A minibinder against an SMI1/KNR4 family protein

The surface covered by this binder joined a strand and a helix near the target's amino terminus with strands and loops from farther along the chain. The target was an SMI1/KNR4 family protein from Gammaproteobacteria, and the binder was a helical chain of 70 residues. Nothing here was measured: structures and outcomes alike were computed.

Target sequence: MPQGIRVFAKEFLVENYDCSEYLSKYEGGYYDNEACLQLLLPISEVAIDTKHQHLVIGHAGSDGIEFCYRIHKPGVWVFYPIEFEFQMVAANIGQLIEGWCNGTIKV

Starting binder: QSFAEFLEEVKELLEKYGFSEEEQEELIEILIEAAKQGEDEIAYRLIRFLAKNGMSAEEILEVLFKLFDQ

In the starting model, the binder's third helix set Tyr44 against target Ala9 and Ile47 against target Phe12. Its fourth helix supplied the rest, covering target Ile5, Phe12 and Ile48 and several polar neighbors. A script chose the edits, and each mutant was compared with the reference, the best design up to that point.

The first mutant, with phenylalanine in place of Leu61 and alanine in place of Glu62, came out behind in the prediction. Binder Leu61 had nestled against target Phe12, Ile48 and Gln53, while its neighbor Glu62 only grazed the last of these. The mutant could not be placed reliably, perhaps because a rigid ring fitted poorly in the leucine's space.

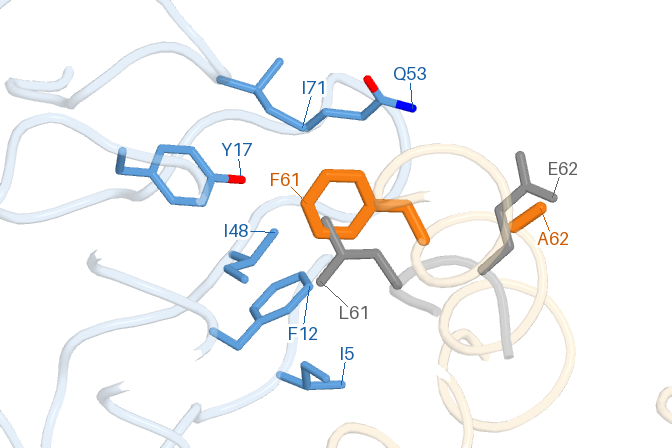
Phenylalanine in place of Leu61 and alanine in place of Glu62 near target Phe12, Ile48 and Gln53, with old side chains gray, new ones orange and target residues blue. Throughout, dashed lines are the polar contacts of just the one model drawn; the text counts only contacts that most of the models share.

Lysines in place of Tyr44 and Leu64 were predicted to diminish binding. The original residues had rested on target Ala9 and Ile5, respectively, and without them no dependable arrangement emerged. Both partners are nonpolar and would probably offer a charged group little in exchange for its lost water.

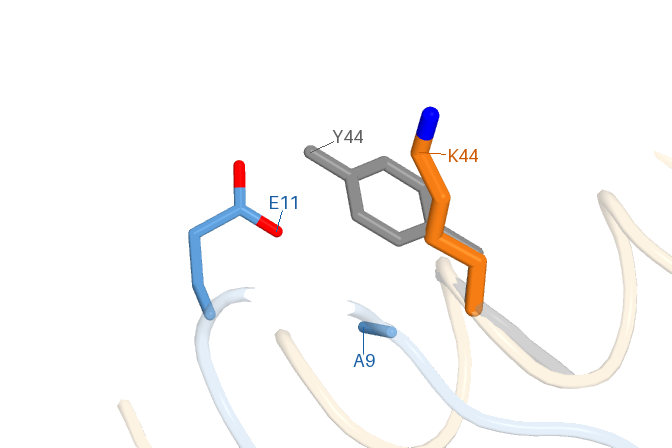
Lysine in place of Tyr44, laid onto the earlier pose, with target Ala9 and Glu11.

The calculation disfavored threonine in place of Ala57 with glutamine in place of Leu64. The alanine had sat against target Phe12 and Asn16, and the leucine against target Ile5. The binder's position became uncertain, which could reflect crowding at the first site or added polarity at the second.

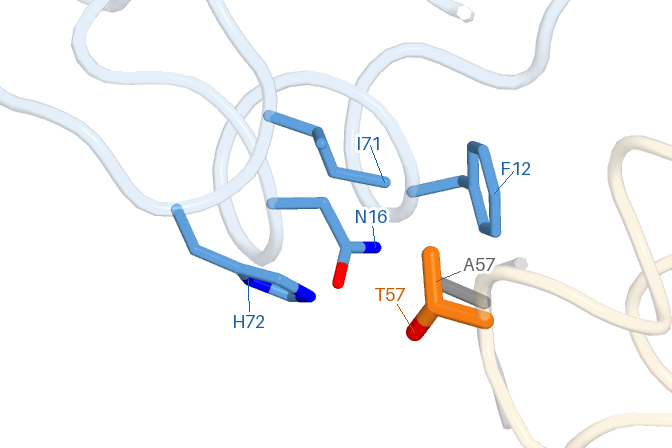
Threonine in place of Ala57, laid onto the earlier pose, with target Phe12 and Asn16.

Valine in place of Ala43 and alanine in place of Leu61 were together predicted to be harmful. Binder Ala43 had hardly reached target Val7, so the likelier cause was shortening the leucine that spanned target Phe12, Ile48 and Gln53. The model was too unsettled to confirm this.

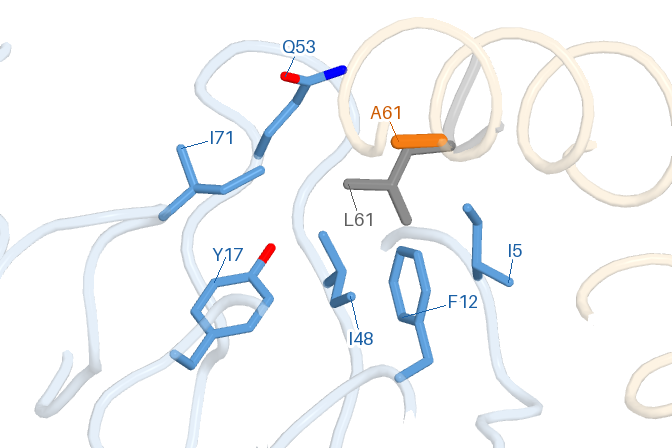
Alanine in place of Leu61, laid onto the earlier pose, with target Phe12, Ile48 and Gln53.

Next came proline in place of Leu64 and leucine in place of Phe68, a pair predicted to be damaging. Binder Leu64 had touched target Ile5, whereas binder Phe68 had no consistent partner. Proline cannot donate a backbone hydrogen bond and may have distorted the fourth helix; no convincing complex was found.

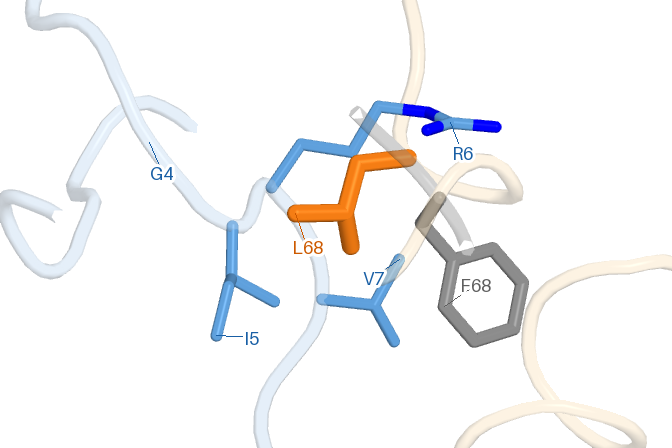
Leucine in place of Phe68, laid onto the earlier pose, with target Gly4 through Val7.

With histidine in place of Glu62 and aspartate in place of Leu64, the mutant came out behind in the prediction. Its placement was again doubtful. Every replacement of Leu64 had now accompanied a setback, suggesting that target Ile5 preferred a hydrophobic neighbor on an intact helix, although none was tested alone.

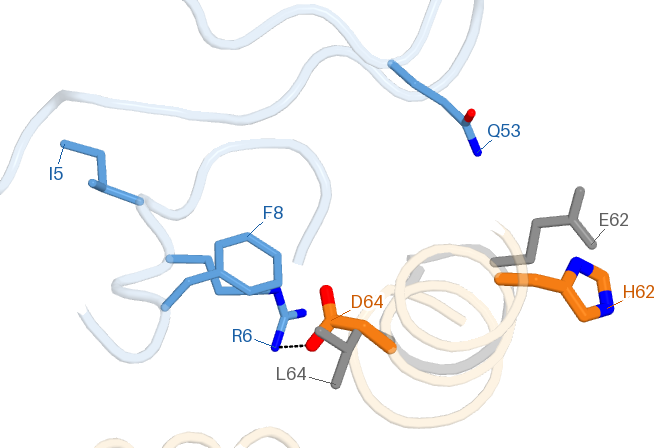
Aspartate in place of Leu64 and histidine in place of Glu62, with target Ile5, Arg6, Phe8 and Gln53.

Tyrosine in place of Phe65 and asparagine in place of Asp69 were predicted to boost binding greatly. On the fourth helix, Phe65 had lain against target Ile5 and Thr50; the tyrosine lay against target Thr50 and Lys51. The aspartate had only brushed target Thr50, while the asparagine reached target Met1.

The whole binder shifted, too. Its Tyr44 moved from target Ala9 to Val7, its Ile47 moved from target Phe12 to Val7 and Phe8, and its Ile60 left target Phe12. A hydroxyl-bearing ring may have suited the polar loop, but the gain could not be assigned to either edit. Both entered the reference.

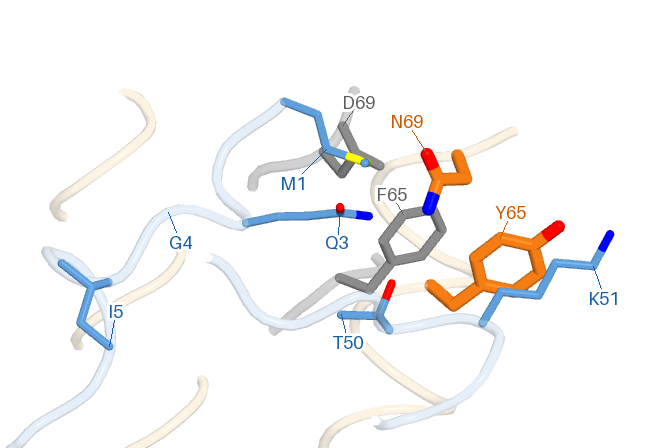
Tyrosine in place of Phe65 and asparagine in place of Asp69, with target Met1, Ile5, Thr50 and Lys51.

Arginine in place of Ile47 with isoleucine in place of Glu62 was strongly disfavored by the calculation. Binder Ile47 had covered target Val7 and Phe8, while binder Glu62 remained peripheral. A charge on that hydrophobic patch plausibly explained why the mutant found no clear seat.

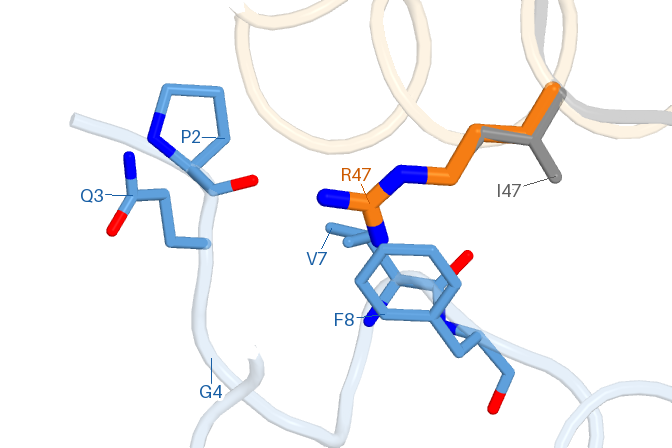
Arginine in place of Ile47, laid onto the earlier pose, with target Val7 and Phe8.

Proline in place of Lys36 and asparagine in place of Tyr44 were predicted to be advantageous. Position 36, in the binder's second helix, had no lasting target contact before or after. The tyrosine had simply leaned on target Val7, but the asparagine touched target Val7 and Phe8 and hydrogen-bonded to the target backbone at Arg6, Phe8 and Ala9. A short amide both donates and accepts hydrogen bonds, which probably suited this exposed backbone.

Nearby, binder Glu41 gained target Phe8, binder Ala43 traded target Val7 for Ile5, binder Ile47 traded target Phe8 for Phe12, and binder Asp40 lost target Val7. Both edits were carried forward.

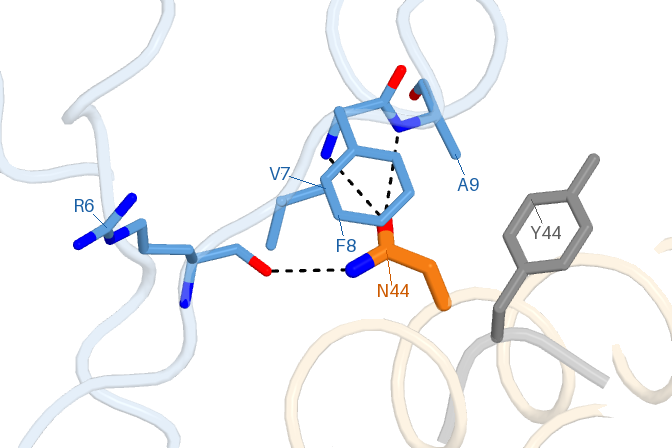
Asparagine in place of Tyr44, with target Arg6, Val7, Phe8 and Ala9.

The mutant with asparagine in place of Arg48 and leucine in place of Gln70 came out behind in the prediction. The arginine had touched target Ala9 and formed a salt bridge with target Glu11; the asparagine scarcely reached Ala9. Unlike the glutamine, the terminal leucine engaged target Gly4 and Ile5 and made a hydrogen bond, backbone to backbone, with target Thr50. Those additions apparently did not repay the lost charge pair.

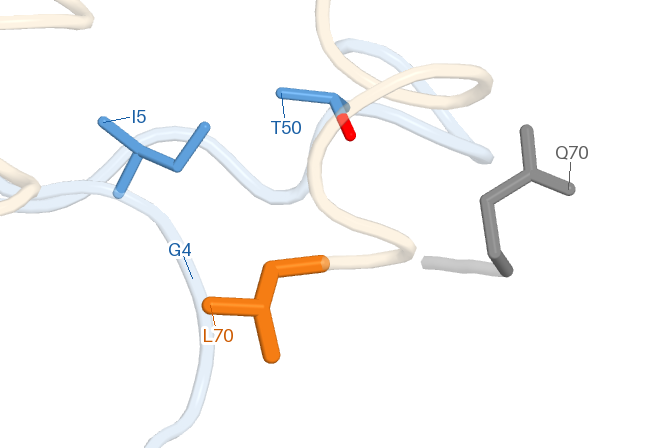
Leucine in place of Gln70, the old binder laid onto the new pose, with target Gly4, Ile5 and Thr50.

Tyrosine in place of Asp40 and serine in place of Asn44 were predicted to diminish binding sharply. The tyrosine hydrogen-bonded to target Arg6, but no longer to its backbone as the aspartate had. The serine kept only the bond to the backbone of target Phe8, and binder Glu41 and Ala43 lost their packing. The thinning of the backbone network was the likely cost.

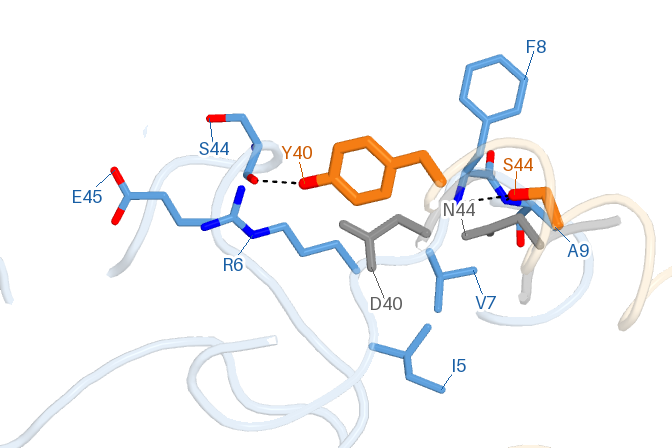
Serine in place of Asn44 and tyrosine in place of Asp40, with target Ile5 through Ala9.

The calculation heavily disfavored isoleucine in place of Ala43 with threonine in place of Asn69. The isoleucine still met target Ile5, but the threonine lost the asparagine's hydrogen bond to target Thr50. Although binder Ile60 regained target Phe12, binder Asn44 let go of target Arg6 and Val7, and binder Glu41 of target Phe8. Extra bulk at position 43 may have nudged the third helix away.

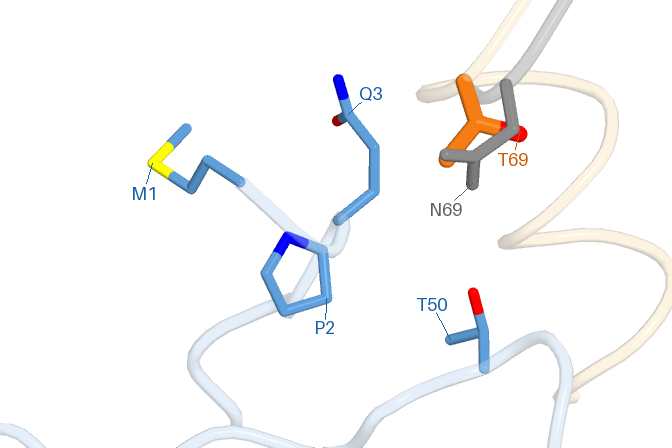
Threonine in place of Asn69, with target Met1, Pro2, Gln3 and Thr50.

Tryptophan in place of Glu58 and phenylalanine in place of Gln70 were predicted to be very damaging. The glutamate had lain against target Gln53 and Ile71 and hydrogen-bonded to target His72, whereas the glutamine had no regular partner. The mutant's orientation was unresolved, possibly because a bulky indole could not stand in for the carboxylate.

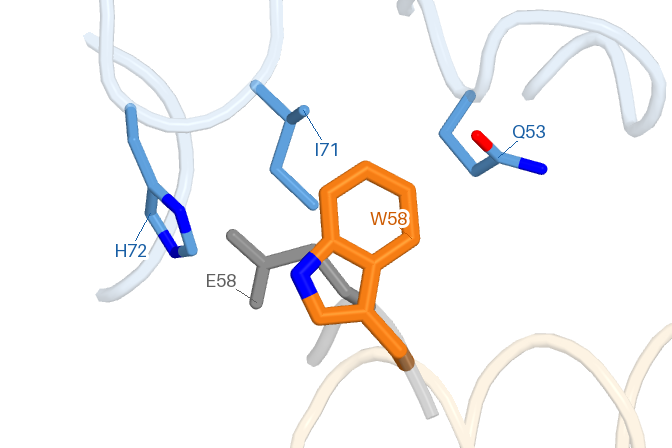
Tryptophan in place of Glu58, with target Gln53, Ile71 and His72.

Leucine in place of Ile47, combined with glutamine in place of Tyr65, was predicted to be harmful. The glutamine preserved the contacts with target Thr50 and Lys51. The leucine kept target Phe12 but lost Val7, and binder Glu41 slipped off target Phe8, hinting that the branching of the side chain at position 47 mattered.

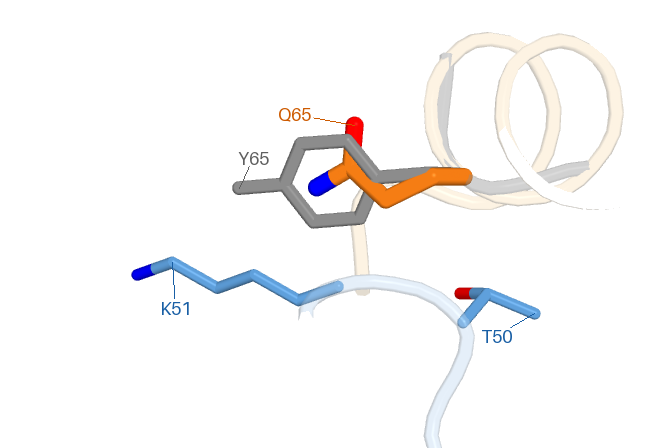
Glutamine in place of Tyr65, with target Thr50 and Lys51.

Valine in place of Glu41, again with glutamine in place of Tyr65, was predicted to be tolerated, with no clear change, so the reference stood. The valine only skimmed target Phe8, and binder Ala43 lost target Ile5, but the glutamine added hydrogen bonds to target Thr50 and the backbone of target Lys51. This pointed toward Leu47 as the previous mutant's problem, though the glutamine's contacts differed between the two.

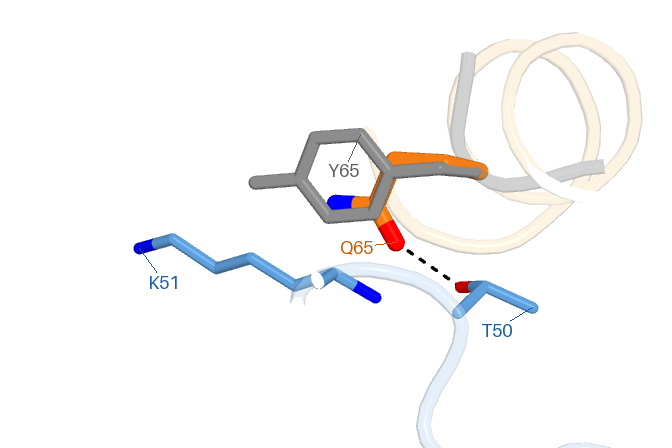
Glutamine in place of Tyr65 in this mutant, beside target Thr50 and Lys51.

With glycine in place of Glu41 and arginine in place of Glu58, the binder came out far behind in the prediction. The glycine gave up target Phe8, and binder Arg48 lost its packing against target Ala9. The new arginine held target Gln53 and Ile71, even adding a hydrogen bond to the former, but lost the bond to target His72. That loss, or a third helix loosened by glycine, could have been responsible.

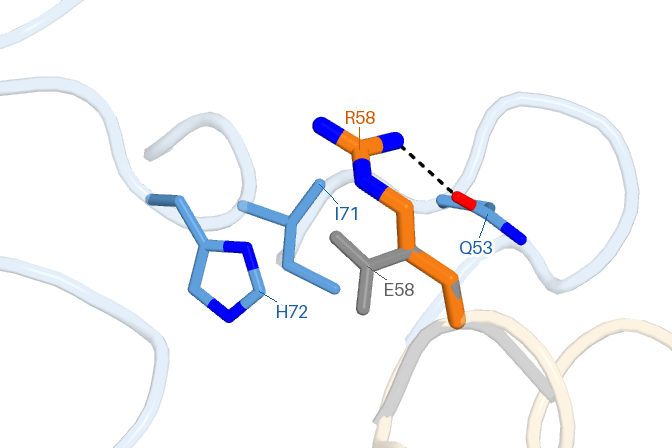
Arginine in place of Glu58, with target Gln53, Ile71 and His72.

Isoleucine in place of Leu31 and phenylalanine in place of Asn69 were predicted to be helpful. Position 31, in the binder's second helix, made no persistent target contact in either form. The phenylalanine gave up the hydrogen bond to target Thr50 and spread across target Pro2, Gln3, Gly4 and Ile5, while binder Tyr65 gained target Gln3. The broad ring probably buried enough surface to outweigh that bond. Both edits were kept.

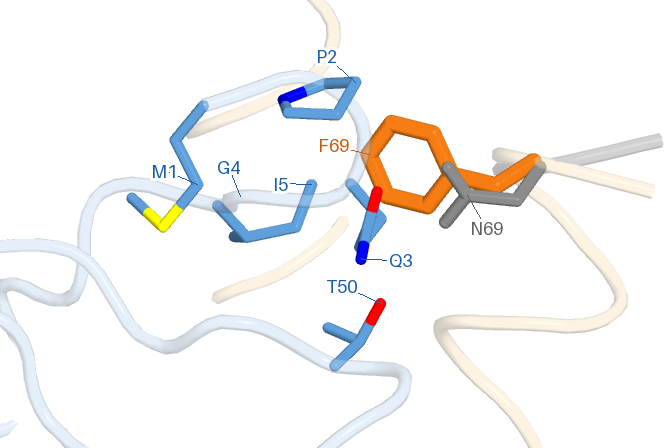
Phenylalanine in place of Asn69, with target Pro2 through Ile5 and Thr50.

Leucine in place of Asp40 with alanine in place of Glu58 was strongly disfavored by the calculation. The aspartate had held target Arg6 by a salt bridge and a hydrogen bond to its backbone, and the glutamate had bonded to target His72. Nonpolar side chains can do neither job, which may be why no trustworthy binding mode appeared.

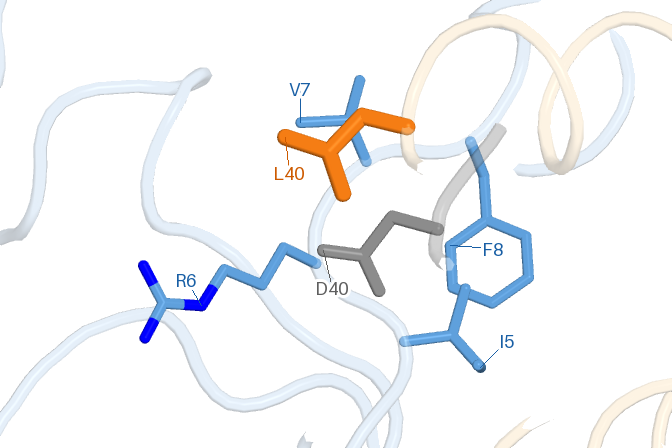
Leucine in place of Asp40, with target Ile5, Arg6, Val7 and Phe8.

The best design overall carried Ile31, Pro36, Asn44, Tyr65 and Phe69. It came out far ahead of the start in the prediction, with a confidently modelled interface.

Final binder: QSFAEFLEEVKELLEKYGFSEEEQEELIEIIIEAAPQGEDEIANRLIRFLAKNGMSAEEILEVLYKLFFQ

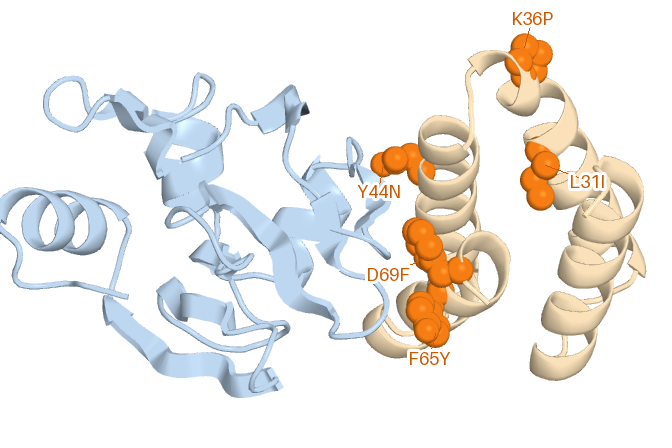
The whole final complex, target pale blue and binder pale orange, with side chains that differ from the start as orange spheres.

Along the binder's third helix, the predictions favored a small amide at position 44, facing the target backbone from Arg6 to Ala9. Complementary charges flanked it: aspartate at 40 for target Arg6 and arginine at 48 for target Glu11. Alanine at 43 met target Ile5, and isoleucine at 47 bridged target Val7 and Phe12.

Along the fourth helix, they favored a small residue at 57, glutamate at 58 for target His72, and leucines at 61 and 64. Position 65 accepted tyrosine, and apparently glutamine, beside target Thr50 and Lys51, while an aromatic ring at 69 covered the target's amino-terminal stretch. Because edits came in pairs, each preference remained an inference. The predictions argued against charge at 47 or 64, proline within the fourth helix, extra bulk at 43 or 57, resizing Leu61, and giving up the polar contacts of binder positions 40, 44, 48 and 58.